Engineer: What is the target?

Analyst: An endonuclease domain-containing protein from Alphaproteobacteria, possibly just one domain of it. The binder is an antibody Fv.

Engineer: Here is the target: MRSNPTEAEAIMWRVLRDRRLAGYKFRRQVPIGPFIADFVCYQARLIIELDGSQHTGSLYDAARDAELRRRGFDILRVYNSELFANREGVLDAVWVRVGGEGV

And the starting Fv: VH: QVQLQQSGAELVKPGASVKLSCTPSGFPLTKAKIQWVKQRPEQGLEWIGRISPKFNRIKYDPKFQGKATITADTSSNTAYLQLSSLTSEDTAVYYCASEIRRGKEGFILAYWGQGTTVTVSS VL: DIEMTQSPSSLGVSVGEKVTMSCKSSQNLYSSLFEKNLLAWYQQKPGQSPKLLIYWASTRYSGVPDRFTGTGSGTDFTLTISSVKAEDLAVYYCQQSLSSISTFGAGTKLELK

The two are predicted to dock like this:
């Protein structure tokens, strides 16, 4: 359990905890190889990563993501600003990635 | 196929309230997101808000806080827009619209109701 | 709120002309979540509901003629009609969906000269 979650992490966990999204179980702060993933759903092989940066194209992030994908994970990177500005869009993106139903 | 049927035109007096309905056919409201849009005569489109029943969430443009109340009744498969304390500025056509899923790529606002005209008599 | 600015407000055209219209946003509309610019264009003919033309900045919706092309990214977007037909006379709106509070531009009215 995180002792001091950011506002973004708290918002995201509130949506994900207790199988609230499509019945999938998410875990927080999960070790995967040399990395700690913010949120992981093993059933969907989905990692959700929160990022306070608006920068795209970071070489560290690209290398980290490539390694996590090599390990069989799909990665959804969520900028904190997008979560604050469009929580419903974030929920939609997670819903799609875990295979949730839609119209 | 998918259709959004809106309730009929309303002629109402200032100070009253009105409740407009939007009923999708071809899908359950529990899987939909419904947006409401206002258009005054010869004016542009104004976004009022959205209801997402699957997430139990409603979002309003601040301009419509206190004026508009968006609800959904999943048992009747109907979304509602209630407008309170009507004035001449509320005279408009009100549209509902539904988002549809484009595979794993996201959602688009493709289905629009025919609109409901509300006329507030002075 | 993300402000959407459309220009021009109206545009006089002759049938067969190529026309362009602009939509600019106060914020970048690129979403890393969907890897798209969350900008849509709608056509509204007199007395009708809006109809979706273009979504994700450049993807034509089903049934939209090839003469309609959306381009742009980030904050600057353009709708082009390569050869205007009489049935294209309408008001065109852009809409952003990056924010939970969505907004429309004020519209560009396409009318005969």
């Amino acid at each position: 359990m995180r002792s001091n979650p950011t506002e973004a992490e708290a918002i995201m966990w509130r949506v994900l905890r207790d199988r609230r999204l499509a019945g999938y179980k998410f875990r927080r702060q999960v070790p995967i190889g040399p990395f700690i993933a913010d949120f992981v759903c093993y059933q969907a092989r989905l990692i959700i990563e929160l990022d306070g940066s608006q920068h795209t194209g970071s070489l560290y992030d690209a290398a980290r993501d490539a390694e996590l994908r090599r390990r069989g994970f799909d990665i959804l990177r969520v900028y904190n600003s997008e979560l604050f500005a469009n929580r419903e869009g974030v929920l939609d993106a997670v819903w799609v990635r875990v295979g949730g139903e839609g119209v | 196929q998918v259709q959004l049927q809106q309730s009929g035109a309303e002629l109402v007096k200032p100070g009253a309230s009105v409740k407009l309905s939007c009923t999708p056919s071809g899908f359950p409201l529990t899987k939909a997101k419904i947006q409401w849009v206002k258009q005054r005569p010869e004016q542009g489109l104004e976004w009022i808000g959205r209801i997402s029943p699957k997430f139990n969430r409603i979002k309003y443009d601040p301009k419509f806080q206190g004026k508009a109340t968006i609800t959904a009744d999943t048992s009747s498969n109907t979304a509602y827009l209630q407008l309170s304390s009507l004035t001449s500025e509320d005279t408009a056509v009100y549209y509902c619209a539904s988002e549809i899923r484009r595979g794993k790529e996201g959602f688009i606002l493709a289905y629009w109701g025919q609109g409901t005209t509300v006329t507030v008599s002075s | 709120d993300i402000e959407m600015t459309q220009s021009p407000s109206s545009l006089g055209v002759s049938v067969g002309e190529k026309v362009t219209m602009s939509c600019k946003s106060s914020q970048n509309l690129y979403s890393s979540l969907f890897e798209k610019n969350l900008l849509a264009w709608y056509q509204q003919k007199p007395g009708q509901s809006p109809k979706l033309l273009i979504y994700w900045a450049s993807t034509r919706y089903s049934g939209v003629p090839d003469r309609f092309t959306g381009t742009g990214s980030g904050t600057d977007f353009t709708l082009t009609i390569s050869s205007v037909k009489a049935e294209d006379l309408a008001v065109y709106y852009c809409q952003q969906s990056l924010s939970s509070i969505s907004t429309f531009g004020a519209g560009t009215k396409l009318e005969l000269k």

Where is the site?

Analyst: Mainly along the target's last helix, around E88 to V96, and the tail ending at V103. Binder residues carry HC or LC for heavy or light chain, numbered sequentially along each; unprefixed residues are the target's. All structures and outcomes here are computed predictions, not laboratory measurements.

Engineer: HC F107 rests against D92 and V96, and the LC L98 backbone hydrogen-bonds to N86. Does HC F107P + LC L98P compromise recognition?

Analyst: Yes, predicted recognition is compromised, and no reliable pose emerges. Two prolines may distort the CDR3 loops, but their effects can't be separated.

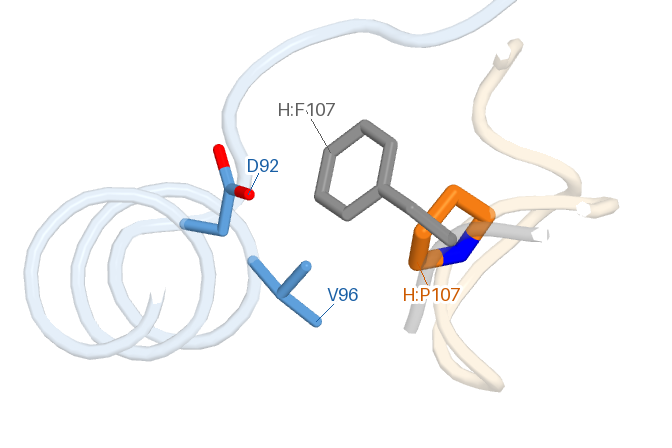
HC F107P beside target D92 and V96, with the old side chain gray, the new one orange and target residues blue. The close-ups each come from a single predicted structure, whose polar contacts are dashed; the text follows the consensus of the predictions, so the two can differ.

Engineer: LC S97 only grazes N86. How does LC S97M alter the interaction?

Analyst: The modelled interaction is enhanced, making this the incumbent. The methionine has no stable target contact, and HC R57 loses its salt bridge to E88, so the contacts don't explain the gain.

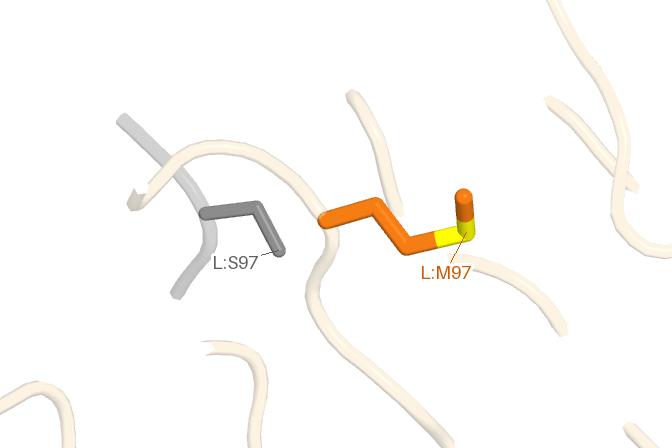
LC S97M, with no target residue near enough to draw.

Engineer: HC A32 brushes W95. Does the HC A32Y variant bind more tightly than the incumbent?

Analyst: No, less tightly, by prediction. The tyrosine reaches V103 and HC R57 regains its E88 bridge, but the bulky ring may fit poorly within CDR-H1.

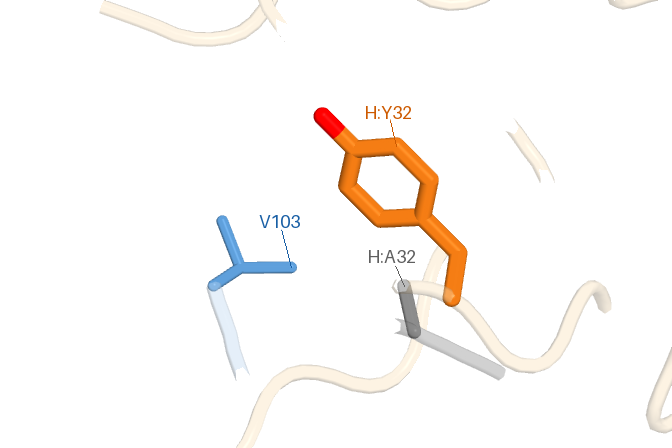
HC A32Y beside target V103.

Engineer: HC I100 touches V103, while LC F34 covers D92, A93 and V96. Does HC I100M + LC F34M compromise recognition?

Analyst: Yes, in the prediction. HC M100 keeps V103, but LC M34 holds only A93. A flexible chain probably covers the helix less well than a ring, though either substitution could be responsible.

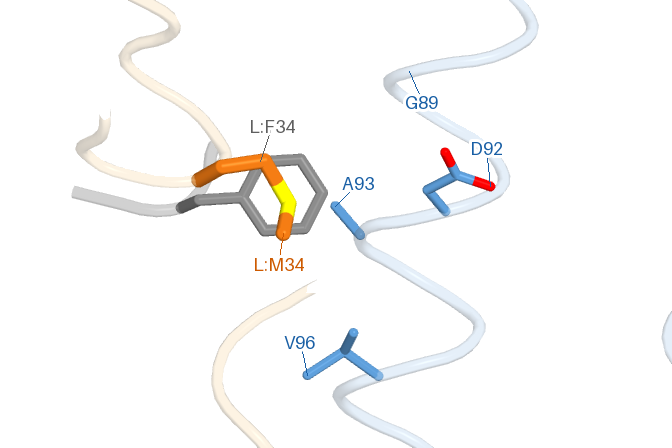
LC F34M beside target G89, D92, A93 and V96.

Engineer: HC R101 lies against V96, G99, G100 and G102, hydrogen-bonding to the G100 backbone. LC T59 has no steady contact. What does HC R101K + LC T59N do to the interaction?

Analyst: It is predicted to enhance it, and both substitutions carry forward. The lysine keeps V96, G102 and the hydrogen bond, while LC N59 makes no steady contact. A slimmer cation may suit the tail, but neither change is isolated.

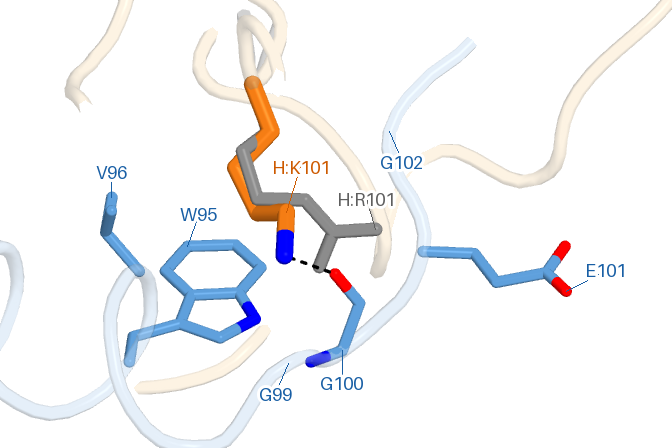
HC R101K beside target W95, V96 and G99 through G102.

Engineer: HC I100 meets V103, and HC K104 meets G99. Does the HC I100A + HC K104I variant bind more tightly?

Analyst: No, predicted binding is far weaker, without a dependable pose. Shrinking one side chain and making the other branched and uncharged may together unsettle CDR-H3.

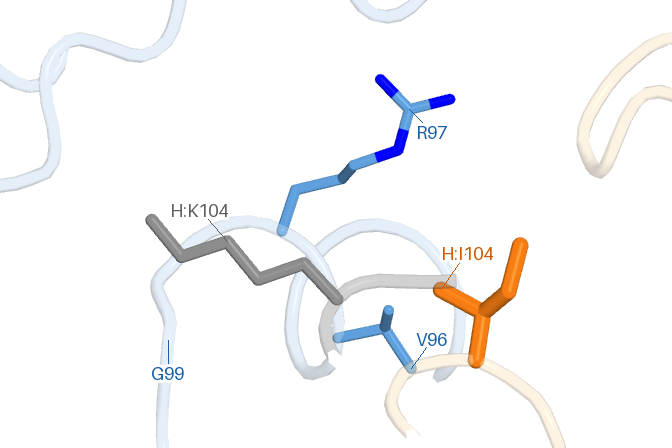
HC K104I, overlaid on the earlier design's pose, beside target V96, R97 and G99.

Engineer: HC K54 contacts A22 and W95. Does HC K54P compromise recognition?

Analyst: No, predicted recognition improves, and this becomes the incumbent. The proline sits against L21 and W95, HC P53 gains W95, and HC F55 shifts from W95 toward V15 and R20. Adjacent prolines plausibly stiffen CDR-H2 and present nonpolar rings to this largely hydrophobic patch.

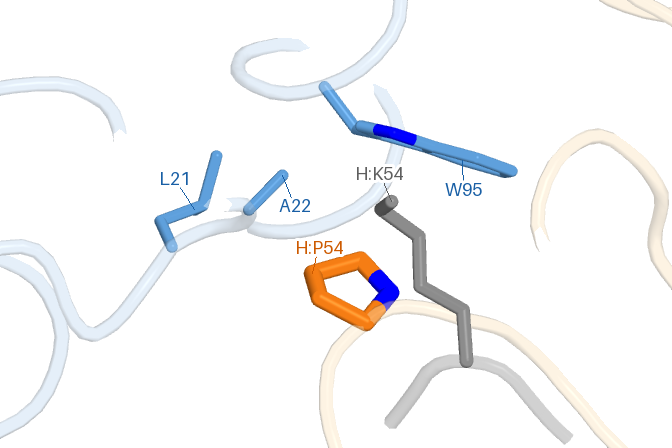
HC K54P beside target L21, A22 and W95.

Engineer: So HC P54 touches L21 and W95, and HC F55 touches V15, R20 and L21. How does HC P54H + HC F55I alter the interaction?

Analyst: The computed interaction is diminished. The histidine keeps W95 and hydrogen-bonds to D92, while the isoleucine lies against L21, E88 and L91. HC P53 loses W95, suggesting the pair disturbs the loop's seating.

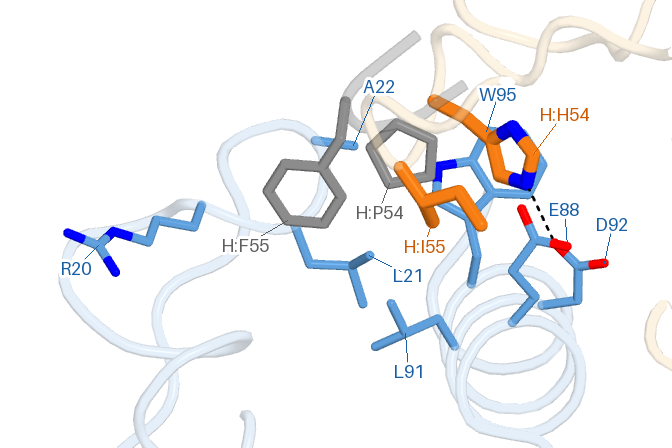
HC P54H + HC F55I beside target R20, L21, A22, E88, L91, D92 and W95.

Engineer: HC K104 leans on G99. Does the HC K104R variant bind more tightly?

Analyst: No, it is expected to bind about as tightly, so the incumbent stays. Arginine keeps G99 and adds a hydrogen bond to the R97 backbone. Either long cation seems acceptable here.

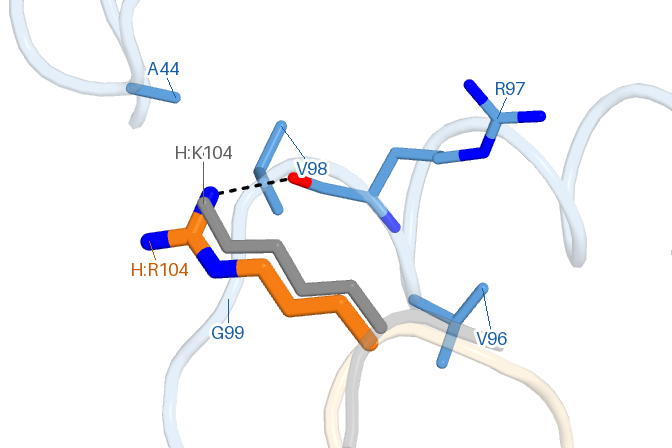
HC K104R beside target A44 and V96 through G99.

Engineer: HC F107 now spans D92, W95 and V96. Does HC F107H compromise recognition?

Analyst: Yes, modelled recognition suffers. Histidine retains only V96, and HC K101 loses its hold on W95. The smaller, more polar ring probably fills this spot less well.

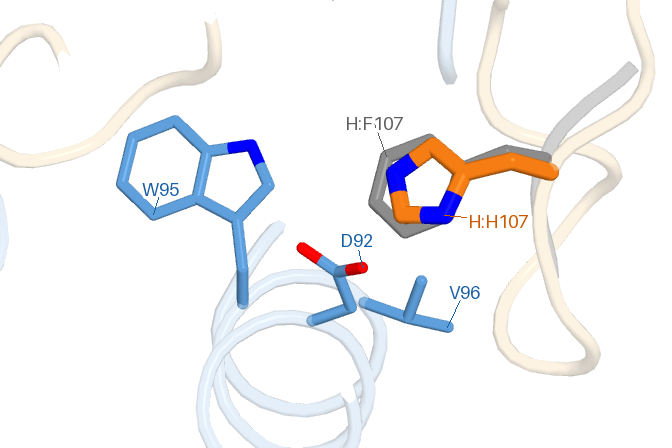
HC F107H beside target D92, W95 and V96.

Engineer: HC K31 skims W95 and E101, and LC F34 covers D92, A93 and V96. What does HC K31Y + LC F34L do to the interaction?

Analyst: It diminishes the predicted interaction. The tyrosine meets E101, but the leucine keeps only A93, as methionine did. That again suggests the ring matters, although both replacements came paired with another substitution.

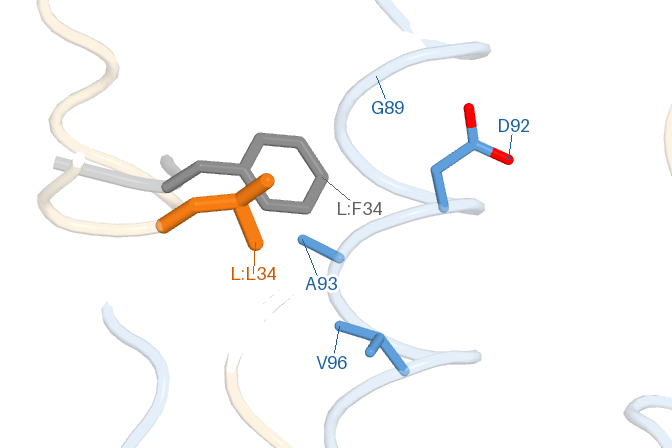
LC F34L beside target G89, D92, A93 and V96.

Engineer: HC P53 touches W95. HC K101 rests on W95 and V96 and hydrogen-bonds to the W95 and G99 backbones. Does the HC P53F + HC K101R variant bind more tightly?

Analyst: No, less tightly in the model. The restored arginine contacts more of the tail, but the phenylalanine finds no stable contact, and HC P54 loses L21. Disturbing CDR-H2 may outweigh the added contacts, or lysine may simply fit better.

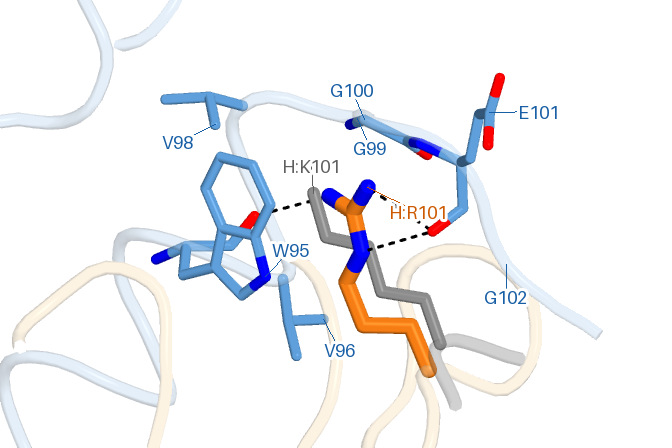
HC K101R beside target W95, V96 and V98 through G102.

Engineer: Back to HC F107, against D92, W95 and V96. Does HC F107R compromise recognition?

Analyst: Yes, predicted recognition is severely compromised. Arginine forms a salt bridge with D92 but gives up W95 and V96. Charge pairing apparently cannot replace that nonpolar contact.

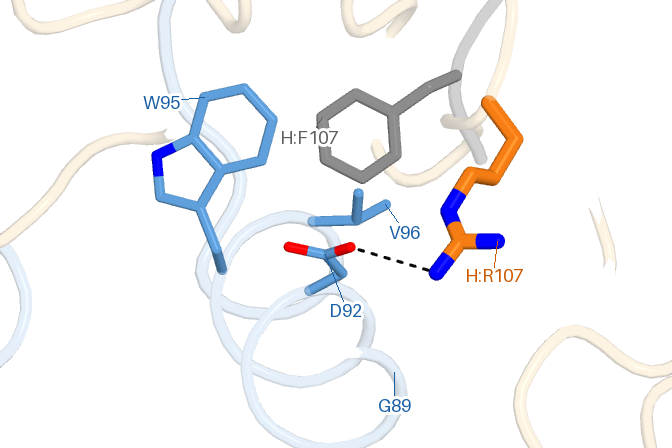
HC F107R beside target G89, D92, W95 and V96.

Engineer: How does HC F107D, replacing the same ring, alter the interaction?

Analyst: The modelled interaction is greatly diminished. Aspartate makes no lasting contact, HC I100 loses V103, and HC K101 loses W95. A short acid likely suits neither the hydrophobic surface nor the negative D92.

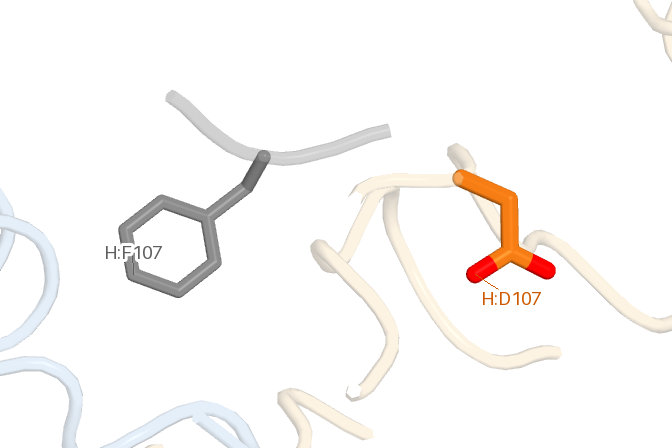
HC F107D, with the old binder overlaid on the new pose and no target residue near enough to draw.

Engineer: HC F27 touches V103, and HC T30 just reaches W95. Does the HC F27I + HC T30P variant bind more tightly?

Analyst: No, predicted binding is about equal, and neither substitution is kept. Isoleucine preserves the V103 contact, and the proline has no steady partner. That contact may need only a nonpolar side chain.

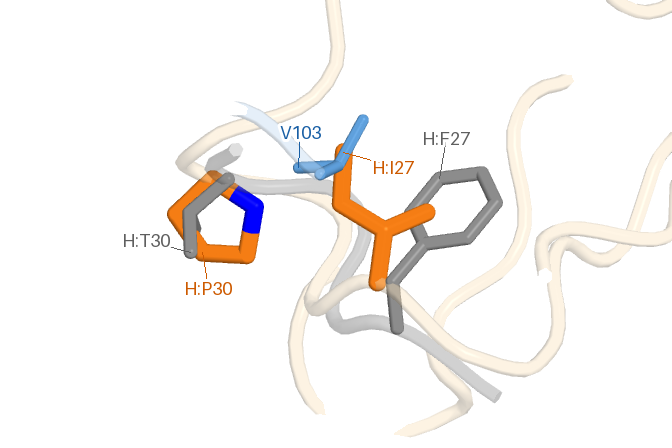
HC F27I + HC T30P with target V103.

Engineer: Does HC F107V, in place of the ring across D92, W95 and V96, compromise recognition?

Analyst: Yes, heavily, according to the prediction. Valine reaches only W95, which HC P53 and HC P54 both lose. Hydrophobicity alone seems insufficient without the ring's size and shape.

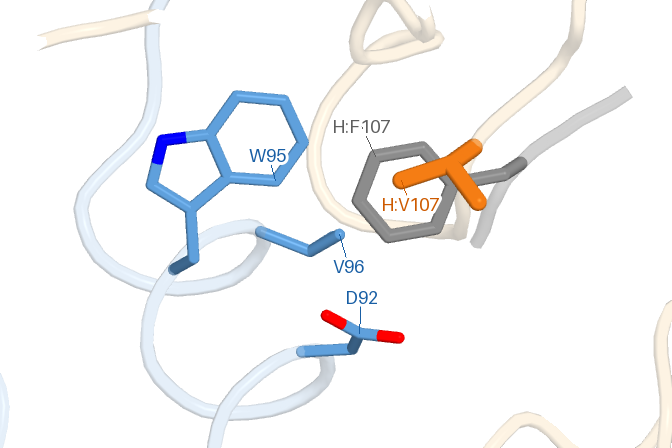
HC F107V beside target D92, W95 and V96.

Engineer: HC F55 lies against V15, R20 and L21. What does HC F55L do to the interaction?

Analyst: It leaves the computed interaction essentially unaltered, so the incumbent stands. Leucine keeps V15 and R20 but not L21. Aromaticity appears optional here.

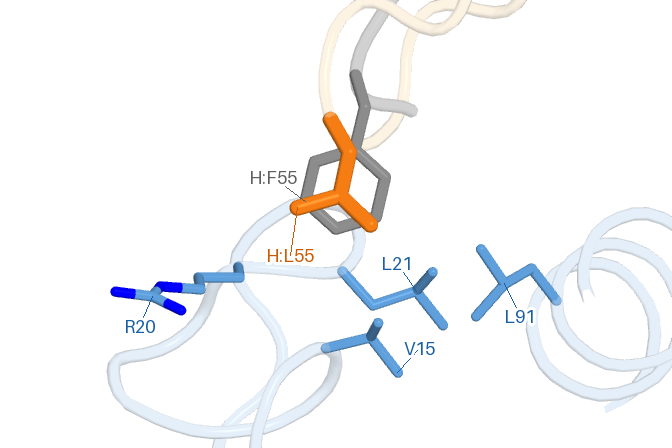
HC F55L beside target V15, R20, L21 and L91.

Engineer: Which design is best overall?

Analyst: The one carrying HC K54P + HC R101K + LC T59N + LC S97M, predicted to be far better than the start, with a confidently modelled interface. Its sequence: VH: QVQLQQSGAELVKPGASVKLSCTPSGFPLTKAKIQWVKQRPEQGLEWIGRISPPFNRIKYDPKFQGKATITADTSSNTAYLQLSSLTSEDTAVYYCASEIKRGKEGFILAYWGQGTTVTVSS VL: DIEMTQSPSSLGVSVGEKVTMSCKSSQNLYSSLFEKNLLAWYQQKPGQSPKLLIYWASNRYSGVPDRFTGTGSGTDFTLTISSVKAEDLAVYYCQQMLSSISTFGAGTKLELK

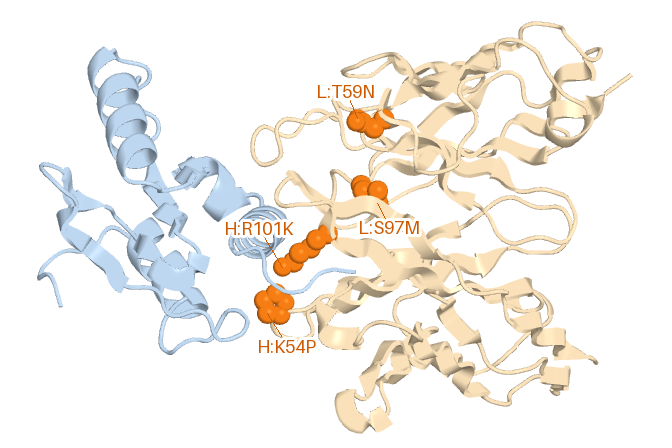
The whole final complex, with the target pale blue, the binder pale orange and side chains differing from the start as orange spheres.

Engineer: What does this target want from a binder?

Analyst: The predictions favor nonpolar cover over the helix face at D92, A93, W95 and V96. The clearest preference is phenylalanine at HC 107, probably joined by LC F34. They favor proline at HC 54, beside HC P53, against L21 and W95, with phenylalanine or leucine at HC 55.

Toward the tail, the favored design has nonpolar HC 27 and HC 100 against V103, lysine at HC 101 for backbone hydrogen bonds, and lysine at HC 104, where arginine also serves. HC K33 pairs with D92, and HC R57 with E88 and D92, though neither is varied. LC M97 helps for unclear reasons.

The predictions argue against charged, polar or small residues at HC 107, tyrosine at HC 32, and, less certainly, replacing the CDR-H2 prolines. An added salt bridge or hydrogen bond does not appear to repay lost nonpolar packing.